# Side-chain changes in a minibinder against UPF0122 protein BN793_00809

The target was UPF0122 protein BN793_00809, from the Terrabacteria group.

Target sequence: MDKVIYLTNLFDYYGELLTDKQQAYFKYYYFDNLTLSEIAENESVSRNAVHKQIKDAENKLMHYENVLKQYQNSTKIKEIIKDLDPKIKNKIEELL

Starting minibinder sequence: PSLSDLSPEERAEAEDEILKVLVQLLRKLGIKISSVEDLSEKFKALSDDIKESVLANAVKMLKKKKVFKGFTDDDILKAVKEVLGI

Modelled complex:
């Protein structure tokens, strides 16, 4: 599984459980394409502090997935239902 | 230069940066991505005007990345297309 795609999908499920700072730094890095140095400059903190917050955010997202399994279960359900009537399939996918 | 000209570590970094940019651009269009194959399929389903905009913006965002130092805009475009499977 590609790390970028995996972590950004986990953020969709669990991002609101992160601290406000972790949410902001994760979005800057993964969605706004800022470097660690650019984030650090904008936030008036060290590059190492930014890196630590992003790594802590990534670890929290992976921990939540290990416990709650929402992403992996969604993936399995999508495979199980892939050949169902599209009307039913779409209704189920809305819940995932 | 191309992605094959990079060391394995540099190529992995370049591919990660390309994926971050493409994920960002498609998510701004309301499109979520579940895999690299899904990214390619959903990109190919875009209208030609939107495809051109996504590619142009991807190159613009990527050219400031350290791993693409020495790449021209065209070199970066080719790398993005390689990741997309086009």
């Amino acid at each position: 599984m590609d790390k970028v795609i995996y972590l950004t999908n986990l953020f969709d499920y669990y991002g609101e459980l992160l601290t406000d700072k972790q949410q902001a730094y994760f979005k800057y890095y993964y969605f706004d394409n800022l470097t660690l140095s650019e984030i650090a400059e904008n936030e008036s903190v060290s590059r190492n502090a930014v890196h630590k917050q992003i790594k802590d955010a990534e670890n929290k997202l992976m921990h939540y997935e290990n416990v709650l399994k929402q992403y992996q279960n969604s993936t399995k359900i999508k495979e199980i239902i892939k050949d169902l009537d599209p009307k039913i399939k779409n209704k189920i996918e809305e819940l995932l | 230069p191309s992605l094959s000209d990079l060391s394995p570590e540099e190529r992995a970094e370049a591919e990660d940066e390309i994926l971050k940019v493409l994920v960002q651009l498609l998510r701004k269009l309301g499109i979520k991505i579940s895999s690299v194959e899904d990214l390619s399929e959903k990109f190919k389903a875009l209208s030609d005007d939107i495809k051109e905009s996504v590619l142009a913006n991807a190159v613009k965002m990527l050219k400031k990345k350290k791993v693409f130092k020495g790449f021209t805009d065209d070199d970066i475009l080719k790398a993005v297309k390689e990741v997309l499977g086009i």

All structures and binding outcomes described here were predicted by computation, and none was measured.

## 1. Mutant I33A

The I33A change, in a binder loop, gave a far better predicted binder than the starting design. Binder Ile33 had rested against target Ile5 while its backbone hydrogen-bonded to target Asn9. Alanine kept the hydrogen bond and gave up the packing.

Elsewhere, binder Gln24 gained a hydrogen bond to the backbone of target Asn33, and binder Arg27 settled against target Thr8 and bonded to its backbone, while the backbone of binder Ser34 lost its bond to target Tyr71. The smaller side chain may have let the first helix seat more favorably. This mutant became the incumbent.

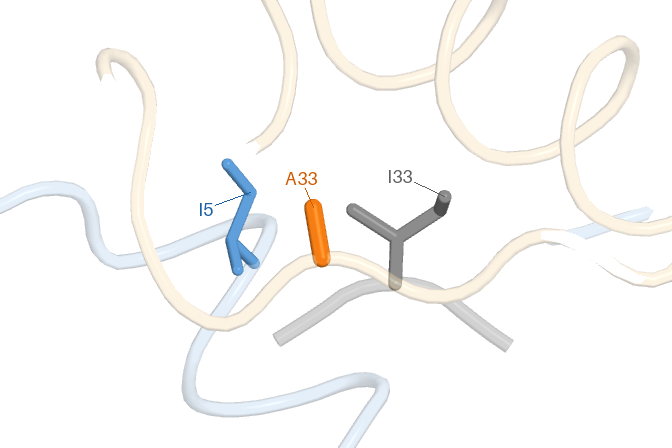
The I33A change beside target Ile5, with the old side chain in gray, the new one in orange and the target residue in blue. In every panel, a dashed line is a polar contact in that particular model; some don't hold up in repeat predictions, and the text doesn't count them.

## 2. Mutant E17G

With E17G in the first helix, the design ranked far lower than the incumbent, which was retained. Binder Glu17 had only grazed target Tyr29, and glycine made similarly marginal contact with target Asn33. However, binder Gln24 and Met61 both lost hydrogen bonds to that asparagine, and Met61 lost its packing there too. Glycine tends to destabilize helices, so it may have disturbed the placement of these residues.

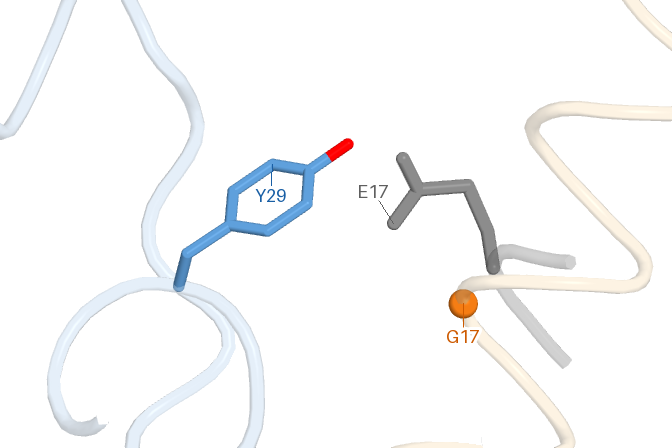
The E17G change, shown with target Tyr29.

## 3. Mutant I31A

The loop mutant I31A was far inferior by the score and was dropped. Neither side chain had a consistent contact with the target. Even so, binder Gln24, Met61 and Lys64 each lost a hydrogen bond to target Asn33, although Gln24 formed a different one with that residue. Binder Ile31 may have supported the fold that held these groups in place.

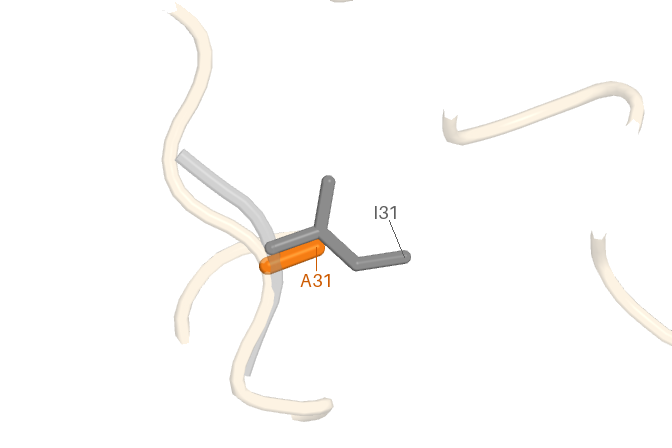
The I31A change, with no target residue near enough to be drawn.

## 4. Mutant S35L

S35L, just before the second helix, produced a far poorer predicted binder, and the incumbent stood. Binder Ser35 had made only glancing contact with target Ile5. The mutant could not be placed reliably on the target, so its contacts could not be compared. Serine often caps the start of a helix, and losing such a cap was one possible cause.

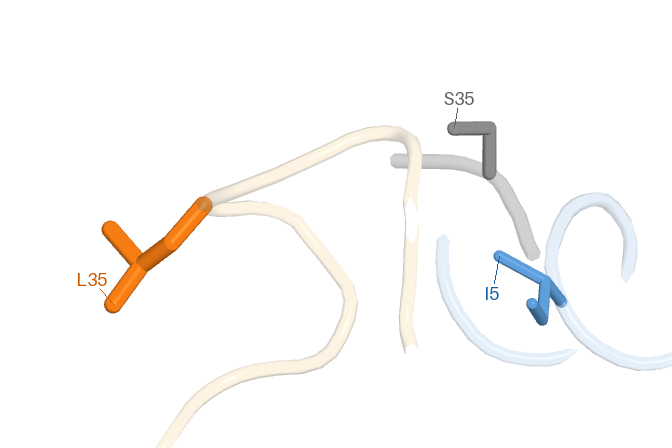
The S35L change near target Ile5, with the mutant superimposed on the earlier design's pose.

## 5. Mutant K65H

The loop mutant K65H ranked higher and replaced the incumbent. Binder Lys65 had hydrogen-bonded to both the backbone and the side chain of target Asn33. Histidine kept only the side-chain bond, but neighboring binder Lys64 gained packing against target Glu38. The shorter, less flexible histidine may have held the asparagine while leaving Lys64 more room to approach the glutamate.

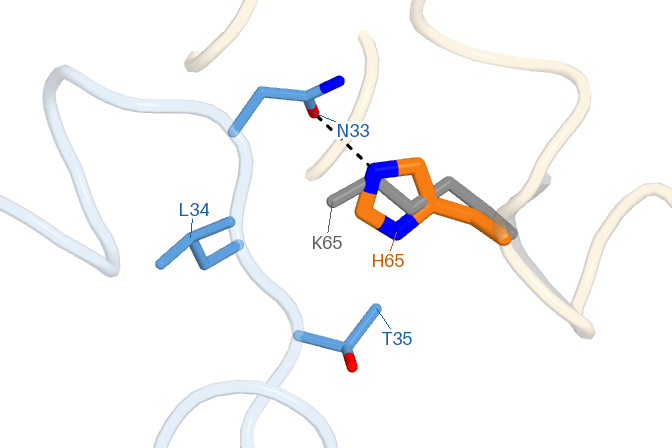
The K65H change, shown with target Asn33, Leu34 and Thr35.

## 6. Mutant A33Y

Placing an aromatic ring in the loop through A33Y made a poorer predicted binder, so alanine was kept. Binder Tyr33 preserved the backbone hydrogen bond to target Asn9 and lay against target Ile5, and binder Val23 gained contact with target Phe31. In exchange, binder Arg27 lost its hydrogen bonds to target Thr8 and Asn9, and binder Lys32 lost its salt bridge to target Asp12. As with isoleucine, bulk here appeared to compete with nearby polar contacts.

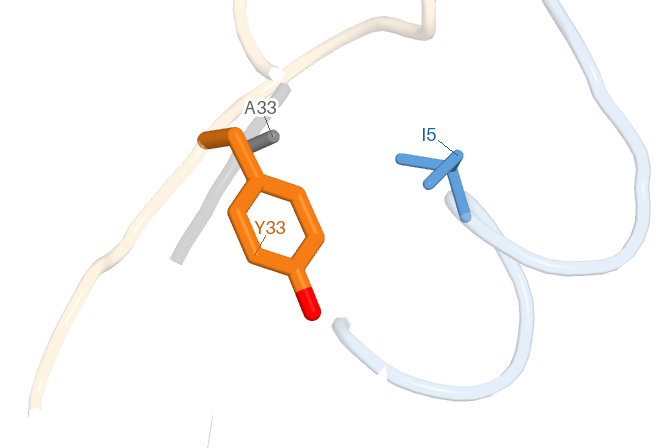
The A33Y change beside target Ile5.

## 7. Mutant K69E

The charge reversal K69E left the ranking essentially unchanged and was not adopted. This binder loop position made no lasting contact with the target as either lysine or glutamate, which probably accounted for its tolerance of both charges.

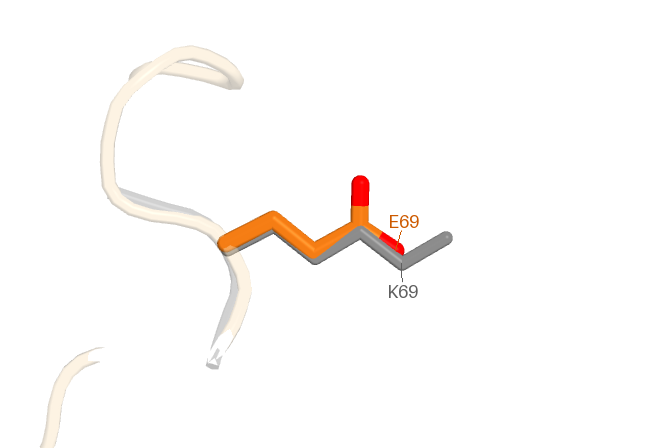
The K69E change, with no target residue within drawing range.

## 8. Mutant L19Y

L19Y, in the first helix, was inferior to the incumbent by the score and was set aside. Binder Leu19 had packed against target Val4, and tyrosine did the same without adding an interaction. The contacts did not explain the decline, although a larger, more polar ring may fit the small aliphatic valine less well.

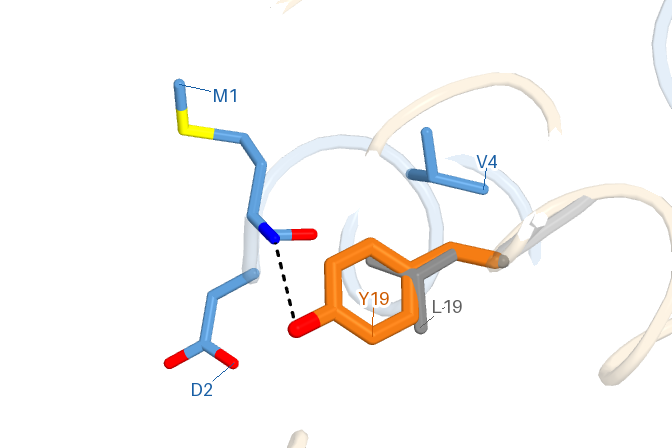
The L19Y change, shown with target Met1, Asp2 and Val4.

## 9. Mutant D16A

The first-helix mutant D16A ranked about level with the incumbent, which stayed in place. Binder Asp16 had leaned on target Val4, whereas alanine scarcely reached it. The aspartate therefore seemed to bring little net benefit, as might be expected of a charged group against a hydrophobic side chain.

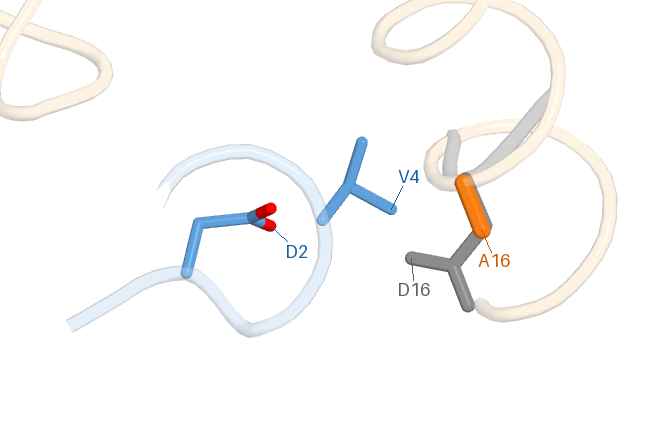
The D16A change near target Asp2 and Val4.

## 10. Mutant L19N

A poorer predicted binder resulted from L19N, and leucine was retained. Binder Asn19 still met target Val4 and added a hydrogen bond to target Asp2. That bond apparently did not make up for the loss of leucine's hydrophobic surface or its greater helix propensity. Together with the tyrosine mutant, this suggested a preference for an aliphatic side chain.

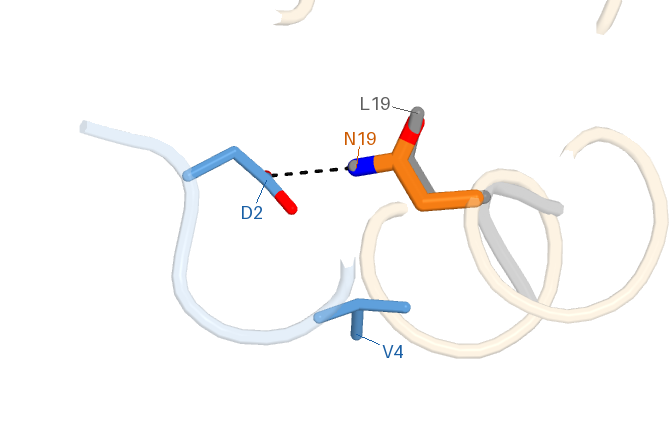
The L19N change, shown with target Asp2 and Val4.

## 11. Mutant K64T

The loop change K64T ranked far lower and was discarded. Binder Lys64 had lain against target Asn33 and Glu38, hydrogen-bonding to the backbone of the first and forming a salt bridge with the second. Threonine kept none of these contacts, and binder Met61 and His65 also lost their hydrogen bonds to target Asn33. The long, positive side chain appeared to anchor this whole cluster.

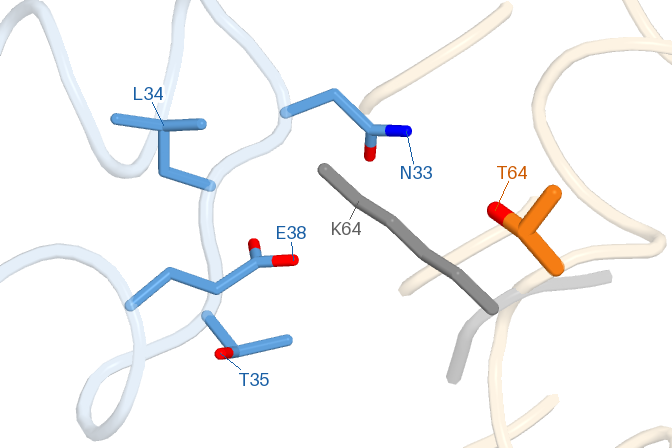
The K64T change, shown with target Asn33, Leu34, Thr35 and Glu38.

## 12. Mutant S34N

By the score, the loop mutant S34N was comparable to the incumbent, and it was not carried forward. Binder Ser34 had only brushed target Ile5, Asn9 and Tyr71, whereas asparagine formed a hydrogen bond to that tyrosine. Such a bond may yield little when it merely replaces bonds to water.

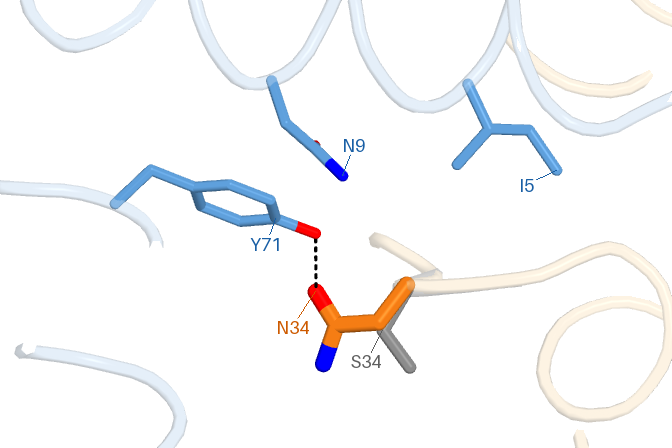
The S34N change near target Ile5, Asn9 and Tyr71.

## 13. Mutant D16F

D16F yielded a better predicted binder, which became the incumbent. Where binder Asp16 had packed against target Val4 alone, phenylalanine spanned target Lys3, Val4, Tyr29 and Tyr30. Binder Val23 also gained contact with target Val4, and the hydrogen bond from binder Lys20 moved from the side chain of target Tyr29 to its backbone. Because removing the charge with alanine had made no clear difference, the gain probably came from the ring covering this largely hydrophobic patch.

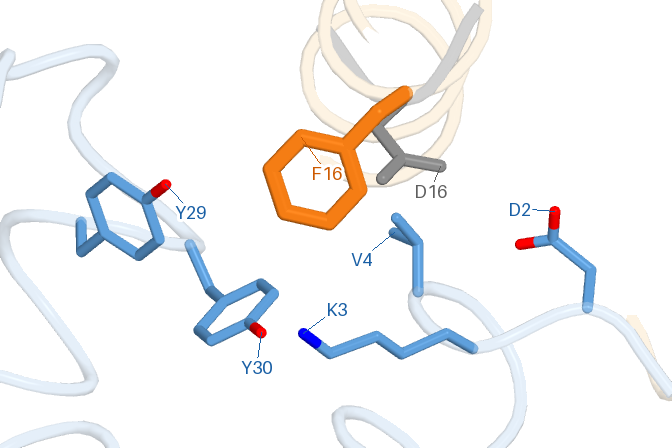
The D16F change, shown with target Asp2, Lys3, Val4, Tyr29 and Tyr30.

## 14. Mutant K20L

One helical turn further along, K20L ranked lower than the new incumbent and was rejected. Leucine kept the packing of binder Lys20 against target Val4 and Tyr30, but lost both the packing and the backbone hydrogen bond at target Tyr29. Binder Phe16 lost contact with target Tyr30, and binder Gln24 traded interactions at target Phe31 and Asp32 for new ones at target Tyr30 and Asn33. Lysine probably suited the site because it combined a long nonpolar stem with a hydrogen-bonding tip.

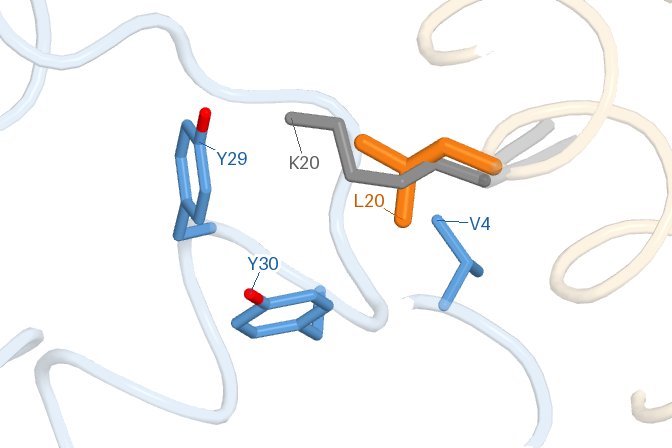
The K20L change beside target Val4, Tyr29 and Tyr30.

## 15. Mutant K78E

K78E, in the fourth helix, gave neither a better nor a poorer predicted binder, and the incumbent was kept. Neither lysine nor glutamate engaged the target consistently, so the charge at this position seemed to matter little.

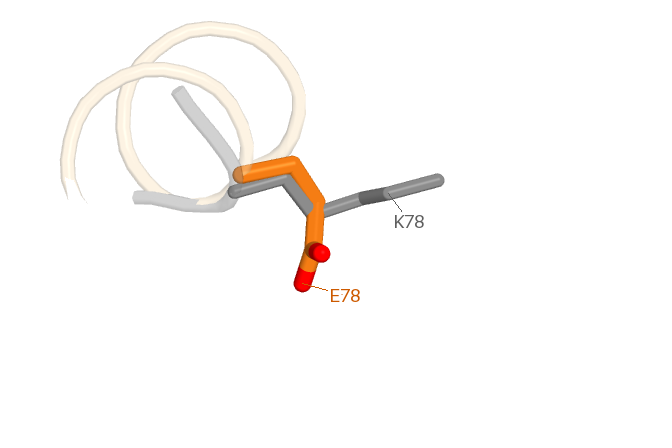
The K78E change, with no target residue close enough to appear.

## 16. Mutant K64D

With K64D, the design was far inferior by the score, and lysine was retained. Aspartate lost all the contacts of binder Lys64 with target Asn33 and Glu38, and binder His65 lost its hydrogen bond to the asparagine. Repulsion from the glutamate may have contributed. However, neutral threonine had also caused a large drop, so the loss of lysine's reach and positive charge was the simpler explanation.

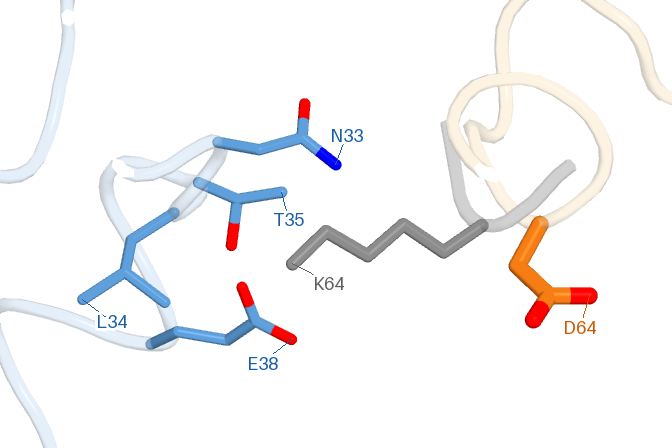
The K64D change near target Asn33, Leu34, Thr35 and Glu38.

## 17. Mutant M61L

The third-helix change M61L ranked about the same as the incumbent and did not displace it. Like binder Met61, leucine sat against target Asn33 and hydrogen-bonded to it through its own backbone. Binder Gln24 lost its bond to the backbone of target Phe31 at no evident cost. The two similarly sized hydrophobic residues appeared interchangeable here.

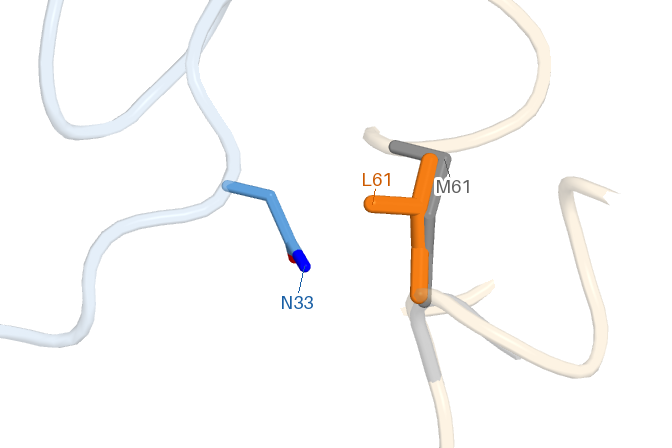
The M61L change beside target Asn33.

## The final design and what the predictions favored

The best design combined I33A, K65H and D16F. It was a far better predicted binder than the starting design, and its interface was modelled with confidence.

Final minibinder sequence: PSLSDLSPEERAEAEFEILKVLVQLLRKLGIKASSVEDLSEKFKALSDDIKESVLANAVKMLKKHKVFKGFTDDDILKAVKEVLGI

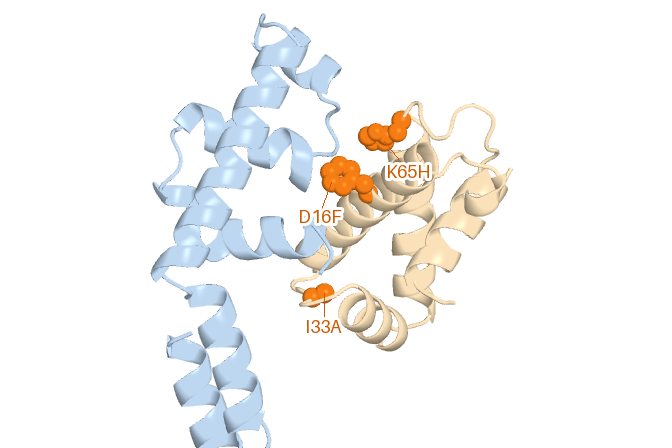
The whole final complex, with the target in pale blue, the binder in pale orange and the side chains that differ from the start as orange spheres.

The predictions favored a binder that engaged three areas of the target. At the patch formed by target Val4, Tyr29 and Tyr30, the preferred binder residues were an aromatic Phe16, an aliphatic Leu19 and a Lys20 able both to pack and to hydrogen-bond, with Val23 alongside. At target Thr8, Asn9 and Asp12, binder Arg27 and Lys32 supplied polar contacts and positive charge, although neither was varied. Binder position 33 bonded to this area through its backbone and did best with a small side chain.

Around target Asn33 and Glu38, the predictions favored the long, positive Lys64 on the binder, histidine over lysine at position 65, and either methionine or leucine at position 61. Binder Gln24 added hydrogen bonds to the nearby target backbone.

The changes to avoid in the binder were bulk at position 33, tyrosine or asparagine at 19, leucine at 20 and a short neutral or acidic residue at 64. Glycine at 17, alanine at 31 and leucine at 35 were also strongly disfavored, so the predictions supported keeping Glu17, Ile31 and Ser35, which hardly met the target but may have maintained the binder's shape.